The starting design is an antibody Fv that sits against an acidic surface of helices and loops on its target, a carrier domain-containing protein.

Target: MNKGPVTDEAICQIIGSVIPKAAARGGITPDMDLRADLGIDSLALMSIVFVLEEQVGIDAFSKVEQFVGAEAVSDIIDIVRQS

Starting design: VH: QVQLQESGAELVRPGASVKLSCKASGYDLIYKSMNWVKQRPGQGLEWIGNIRPSSGKTNYNQKFKDKATLTVDKSSNTAYIQLSSPTSEDSAVYYCTRRNKIYIYWGQGTTLTVSA VL: DIQLTQSPALMSASPGEKVTMTCSASSSLELLYWYQQKPRSSPKPWIYLISRLDSGVPARFSGSGSGTSYSLTISSMEAEDAATYYCQQLDSKPYTFGGGTKLELK

The two are predicted to dock like this:
Amino acid sequence: MNKGPVTDEAICQIIGSVIPKAAARGGITPDMDLRADLGIDSLALMSIVFVLEEQVGIDAFSKVEQFVGAEAVSDIIDIVRQS
Amino acid sequence: QVQLQESGAELVRPGASVKLSCKASGYDLIYKSMNWVKQRPGQGLEWIGNIRPSSGKTNYNQKFKDKATLTVDKSSNTAYIQLSSPTSEDSAVYYCTRRNKIYIYWGQGTTLTVSA
Amino acid sequence: DIQLTQSPALMSASPGEKVTMTCSASSSLELLYWYQQKPRSSPKPWIYLISRLDSGVPARFSGSGSGTSYSLTISSMEAEDAATYYCQQLDSKPYTFGGGTKLELK
Repeated sequence: MNKGPVTDEAICQIIGSVIPKAAARGGITPDMDLRADLGIDSLALMSIVFVLEEQVGIDAFSKVEQFVGAEAVSDIIDIVRQS
Repeated sequence: QVQLQESGAELVRPGASVKLSCKASGYDLIYKSMNWVKQRPGQGLEWIGNIRPSSGKTNYNQKFKDKATLTVDKSSNTAYIQLSSPTSEDSAVYYCTRRNKIYIYWGQGTTLTVSA
Repeated sequence: DIQLTQSPALMSASPGEKVTMTCSASSSLELLYWYQQKPRSSPKPWIYLISRLDSGVPARFSGSGSGTSYSLTISSMEAEDAATYYCQQLDSKPYTFGGGTKLELK
């Protein structure tokens, strides 16, 4: 069963799902810093990896180091699109 | 890969404002932060701050917030650092760096000399 | 601000010797990087994420550590390894550097 390409908005929603709703207030944009703006640490990044594997169906686990090293939301989007 | 081309060496008098540039070539990286690093002769590295081109948002090391101003021209893919009221303490090599996920790319550095 | 303290500041090693230098942090890190810098050159990324070697870095190099203590090790010194090595943390702004370890060929 093929899904269409995942959207930037869907990736941003997945990121929002691993942080407190107050931190996600106002929406999540590609230019936001994962750590400085959203408080996302390596544990939250691993949660994003799990959600991407489950809900998007990409091989995110093979790219764990890239996720851990990501600075901005746009880096997550780039990693997803390379899969 | 990303290439960073910095402006050439500068010799300025104390107090004369100076603006150094860093042009990224290749593709549009408006979401990737551009960082600036200072290295005085024979000394270590100091992070000055960064700018995200997409928003213009800056973050400064507190030590440099009254010295350095970071800007970007998105149309030319060029970042700038402006140094106010330069003194001999500002004589250094200034590097631009660009972070893309885990990777960090370095320019060749610009030597600034502030004459007495 | 997260403080990084590198030691020793200066060391020398003969060809074939094992080299170990350290970077100590004032708080626990996830994003610790190492750079190699030779005279008249920009710093080169050398080790990412504590232990991942950059492309082209010789296998004799390794990075390790956890918590607040990190090390760069050269299993067998070669002449080309003489350089200054810096650590940098990318966990929180300002993205501070260590003071450097200058490694000289004995």

All structures and binding effects here are computed estimates that await experimental confirmation. HC and LC mark the binder's heavy and light chains, each numbered sequentially; residues without a prefix are the target's.

Salt bridges join HC K32 to D75 and D78, HC R52 to D33 and E71, and HC K57 to D37. HC S33 hydrogen-bonds to E71 and HC R99 to the G69 backbone, while HC Y31 rests against P30, D31 and S74. LC E30, LC R52 and LC K93 pair with R35, E65 and D33, respectively. This design is the current lead at the outset.

HC S to K at position 33 with HC S to N at position 55 yields a looser predicted binder. The lysine trades the E71 hydrogen bond for salt bridges to D33 and E71, and the asparagine bonds to D31. LC L31 loses V68, however, so fitting the longer side chain may disturb packing elsewhere.

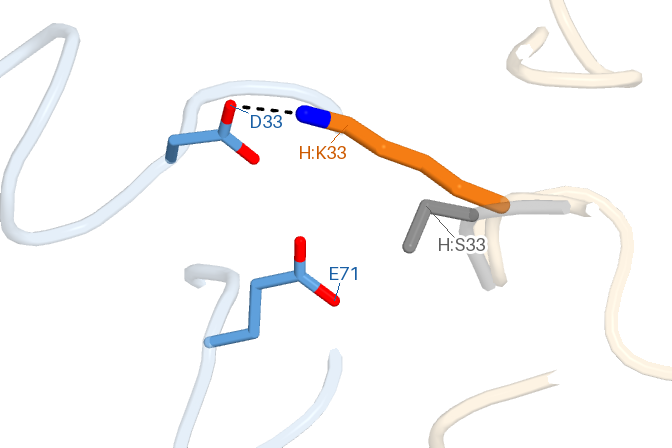
HC S to K at position 33, with the old side chain gray, the new one orange, and target D33 and E71 blue. Throughout, dashed lines are the polar contacts of just the one model drawn; a bond that most other predictions lack is treated as absent in the text.

The mutant with HC R to P at position 52, HC R to G at position 99 and HC I to L at position 102 should bind far less tightly than the current lead. No reliable pose emerges. Both arginines bonded to the target backbone, which their replacements' side chains cannot do, so their loss probably outweighs the conservative change beside G69.

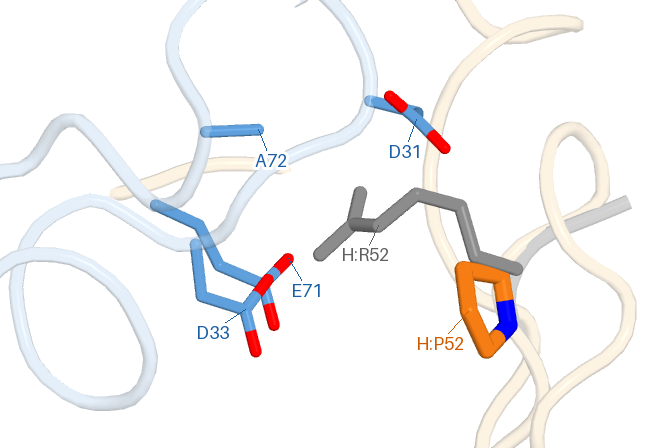
HC R to P at position 52, overlaid on the earlier pose near D31, D33 and E71.

In this model, HC S to F at position 54, LC L to F at position 31 and LC K to Q at position 93 appear to worsen binding. HC F54 finds no lasting partner, LC F31 keeps R35 but loses V68, and the glutamine gives up the D33 salt bridge. The added aromatic bulk buys no new packing.

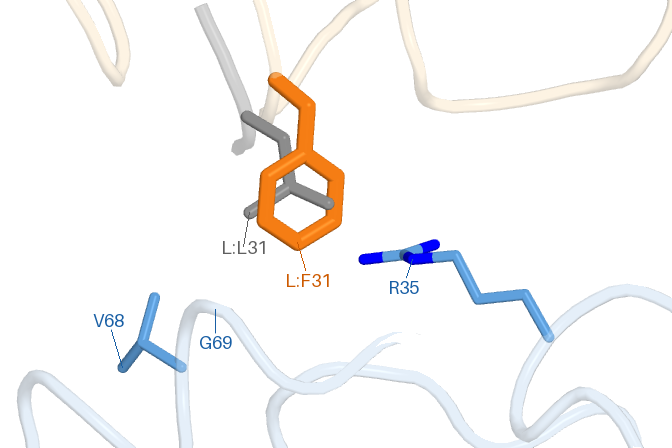
LC L to F at position 31, with R35, V68 and G69.

HC S to K at position 33 with HC G to R at position 56 is predicted to be affinity-reducing. The lysine again bridges D33 and E71, while the arginine engages nothing steadily. HC Y31 loses its packing on P30, D31 and S74, a loss the new salt bridges apparently do not repay.

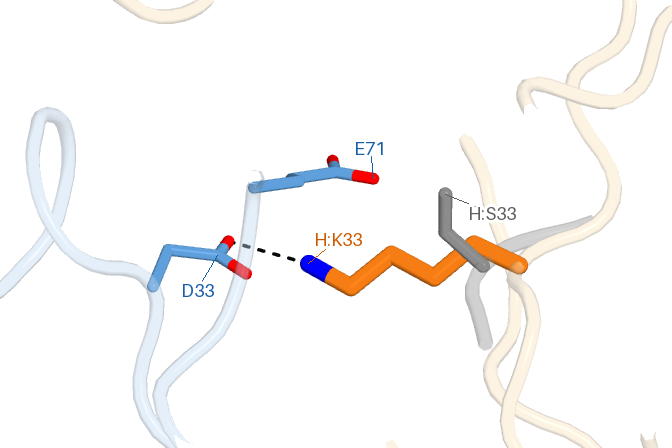
HC S to K at position 33, beside D33 and E71.

When HC R to M at position 52, LC L to V at position 31 and LC Y to F at position 95 are modeled, the complex is destabilized. Methionine still lies against D31 but cannot supply arginine's backbone hydrogen bond or salt bridges. The shorter valine scarcely reaches R35 and V68, and either ring at LC 95 only grazes E71.

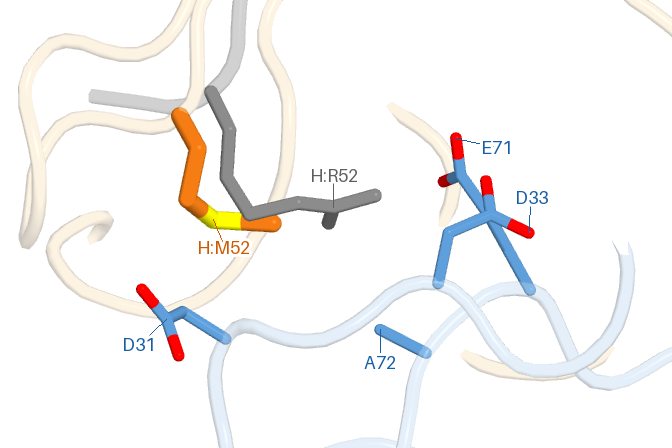
HC R to M at position 52, with D31, D33 and E71.

Applying HC S to K at position 33 and HC I to V at position 104 is expected to yield a looser binder. Neither residue at HC 104 holds the target. The lysine makes its two salt bridges and HC Y31 again loses its packing, which suggests crowding despite some contacts gained elsewhere.

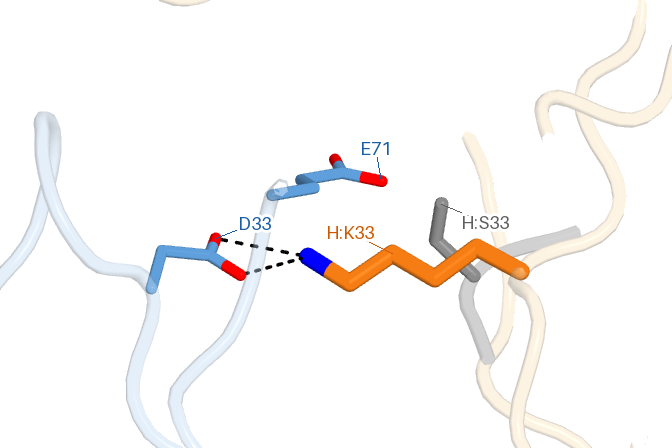
HC S to K at position 33, near D33 and E71.

The mutant pairing HC S to K at position 33 with LC R to N at position 52 should bind far less tightly than the current lead. It removes the serine's bond to E71 and the arginine's salt bridge to E65. The complex cannot be placed with confidence, so any replacement contacts are unknown.

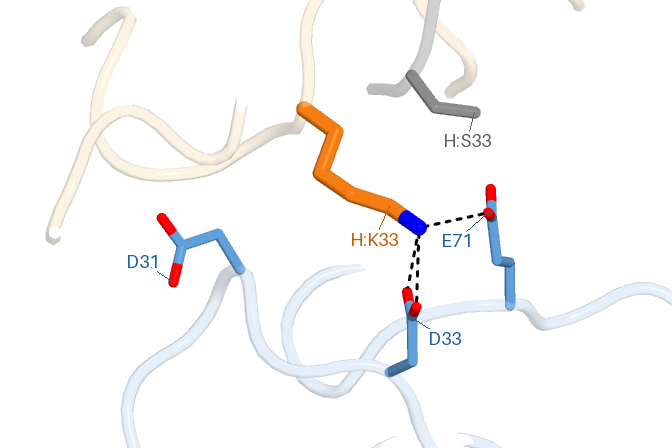
HC S to K at position 33, with D31, D33 and E71.

In this model, HC S to N at position 55 with LC K to A at position 93 leaves binding about the same. Asparagine packs and hydrogen-bonds on D31, which serine hardly reached, while alanine drops the D33 salt bridge. Gain and loss may cancel, and the starting design remains the current lead.

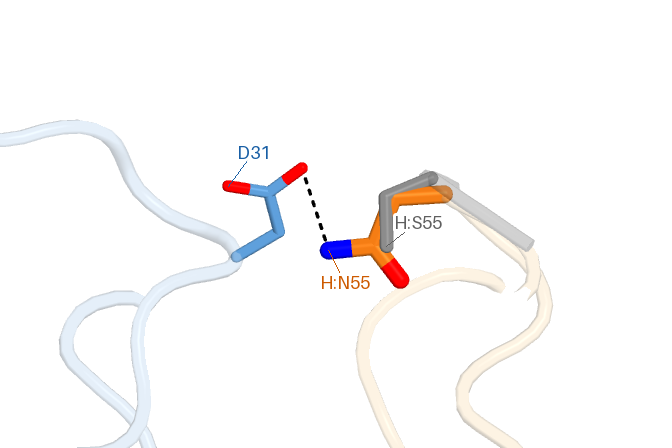
HC S to N at position 55, beside D31.

HC S to N at position 55, HC N to D at position 100 and HC I to V at position 104 are together predicted to be affinity-enhancing. HC N55 now rests on D31, a plausible contributor, and HC V104 has no steady contact. HC D100 replaces a marginal contact with negative charge near D75 and D78, which would ordinarily repel, so the contacts do not fully explain the gain. All three substitutions enter the current lead.

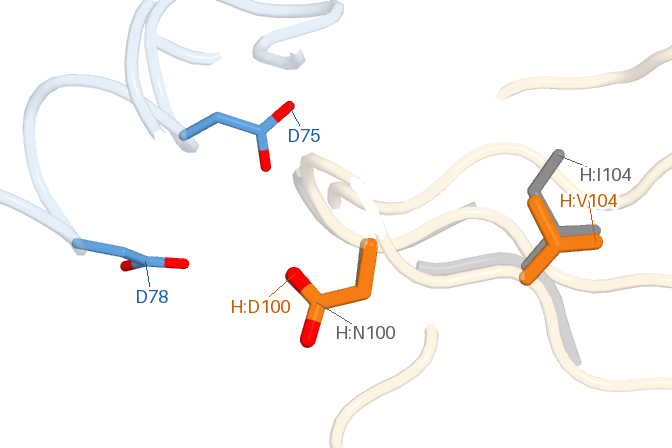
HC N to D at position 100 and HC I to V at position 104, with D75 and D78.

When LC R to N at position 52 and LC D to E at position 91 are modeled, the complex is stabilized. In the current lead the arginine only brushes E65, so asparagine gains a hydrogen bond there without sacrificing a salt bridge. That, or the absence of HC K33, may explain the contrast with its earlier showing. Either acid at LC 91 merely skims R35. Both substitutions are carried forward.

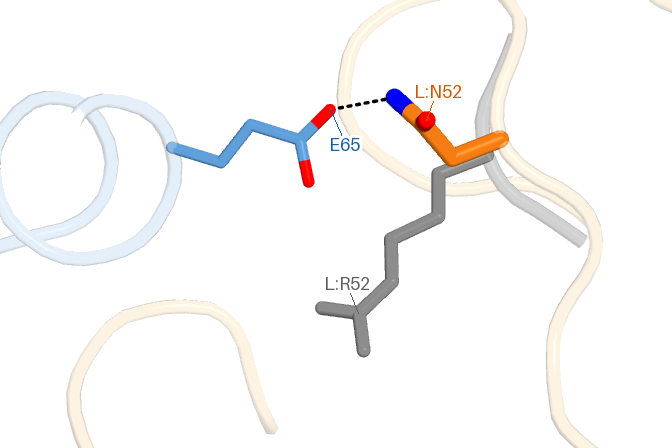
LC R to N at position 52, beside E65.

HC S to L at position 54 with LC Y to W at position 48, a framework site, yields a much looser predicted binder. Glancing contacts become packing on D31 and E65, respectively, but HC R52 and HC N55 stop packing on D31. Leucine may displace these better partners, and covering carboxylates with hydrophobic groups is generally costly.

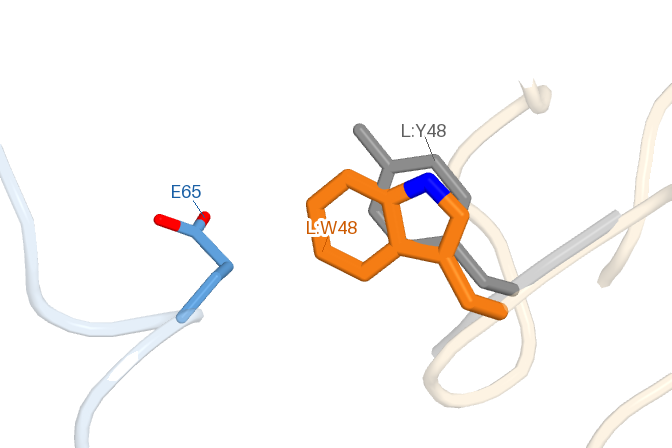
LC Y to W at position 48, beside E65.

The mutant with HC S to L at position 33 and HC Y to F at position 103 should bind far less tightly than the current lead. Removing the two hydroxyls costs their hydrogen bonds to E71 and Q66. Leucine lies against D33, E71 and A72, while HC R52 loses its D31 backbone bond and D33 salt bridge, again suggesting little room at HC 33.

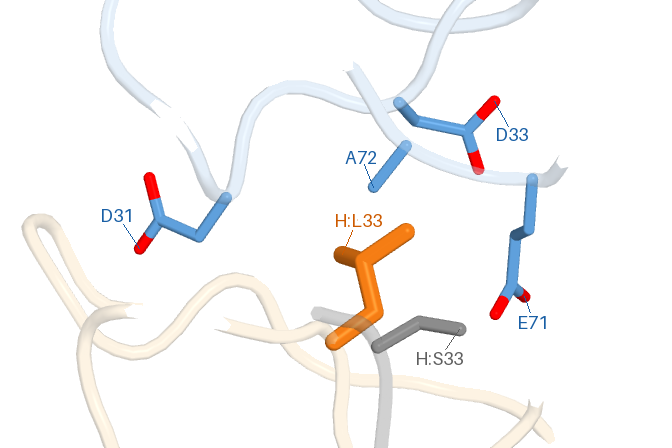
HC S to L at position 33 near D33, E71 and A72, with the old binder overlaid on the new pose.

In this model, HC K to R at position 101 and LC L to F at position 49 appear to weaken binding. Arginine keeps the packing on D75 and I79 and adds bonds to Q66 and Q82, while phenylalanine extends from E65 to V68 and G69. Yet HC S33 and HC R99 both lose their hold on E71, which may matter more.

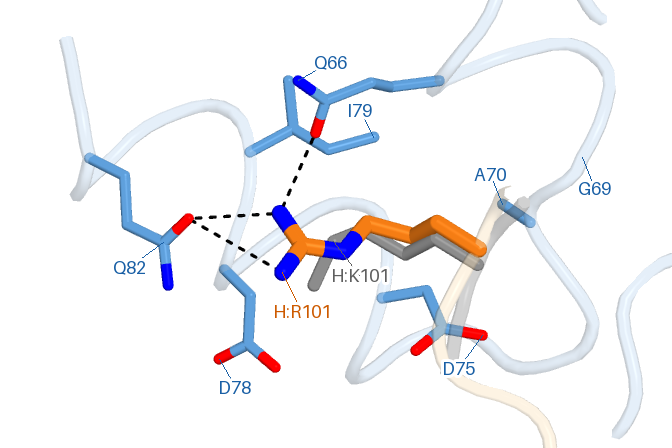
HC K to R at position 101, with Q66, D75, I79 and Q82.

LC L to S at position 31 with LC Y to R at position 48 is predicted to be strongly affinity-reducing. Serine abandons the hydrophobic contact with V68, and arginine forms no salt bridge with E65, which tyrosine grazed. The lost packing is a likely cause, though it may not explain so large a drop.

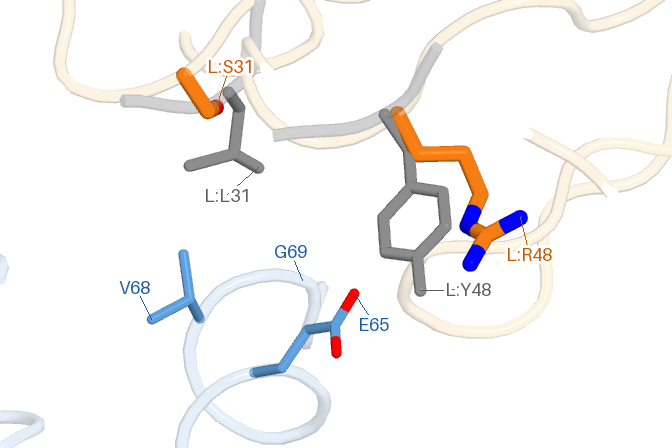
LC L to S at position 31 and LC Y to R at position 48, with E65, V68 and G69.

When HC R to K at position 52, HC R to Y at position 99 and LC E to R at position 30 are modeled, the complex is greatly destabilized. Its pose is uncertain. The original side chains bonded to the D31 backbone, the G69 backbone and S42, respectively, and keeping a positive charge at HC 52 does not rescue this combination.

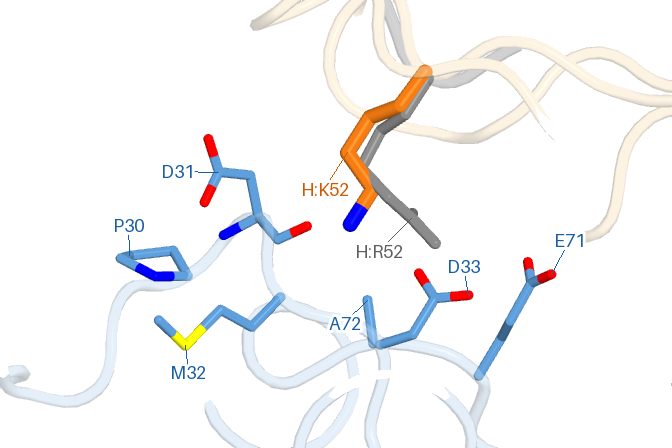
HC R to K at position 52, overlaid on the earlier pose near D31, D33 and E71.

HC K to P at position 101 with LC E to D at position 91 is expected to yield a much looser binder. Proline preserves the packing on D75 and I79, and LC 91 still only skims R35. However, the hydrogen bonds from HC S33 to E71 and from HC R99 to G69 disappear, perhaps because proline reshapes CDR-H3.

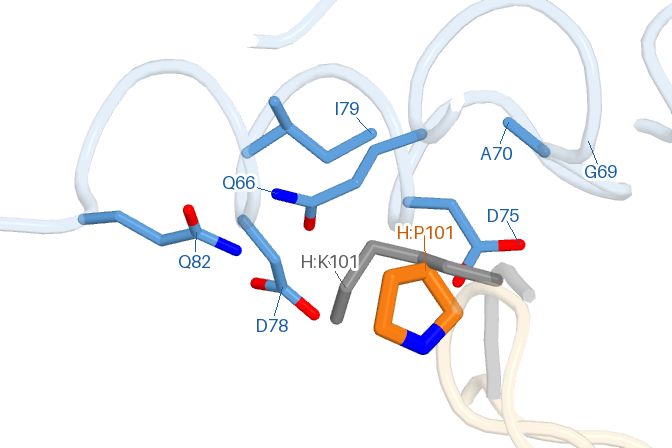
HC K to P at position 101, with G69, D75 and I79.

The best design combines HC S to N at position 55, HC N to D at position 100, HC I to V at position 104, LC R to N at position 52 and LC D to E at position 91. It is predicted to bind far better than the start, with a confidently modeled interface.

Final design: VH: QVQLQESGAELVRPGASVKLSCKASGYDLIYKSMNWVKQRPGQGLEWIGNIRPSNGKTNYNQKFKDKATLTVDKSSNTAYIQLSSPTSEDSAVYYCTRRDKIYVYWGQGTTLTVSA VL: DIQLTQSPALMSASPGEKVTMTCSASSSLELLYWYQQKPRSSPKPWIYLISNLDSGVPARFSGSGSGTSYSLTISSMEAEDAATYYCQQLESKPYTFGGGTKLELK

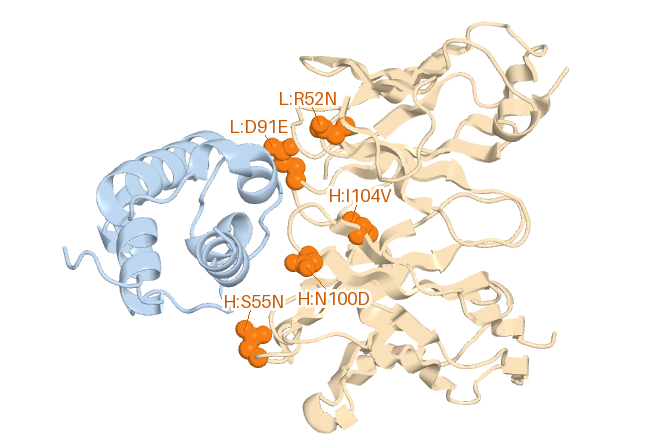
The final complex, with the target pale blue, the binder pale orange and the substituted side chains as orange spheres.

The predictions favor a binder that meets this acidic surface with well-placed basic and hydrogen-bonding side chains. That means arginines at HC 52 and HC 99 to grip the target backbone, lysines at HC 32, HC 57 and LC 93 for salt bridges, and a small serine at HC 33 facing E71. Asparagines at HC 55 and LC 52 suit D31 and E65, and tyrosine hydroxyls at HC 103 and LC 95 reach Q66 and E71. HC Y31, HC K101 and LC L31 supply packing.

The predictions disfavor larger residues at HC 33, replacing either HC arginine or LC L31, hydrophobic bulk at HC 54, and proline at HC 101. Every mutant combines substitutions, so these assignments remain inferences. New contacts generally fail to help when they displace the existing ones around D31 and E71.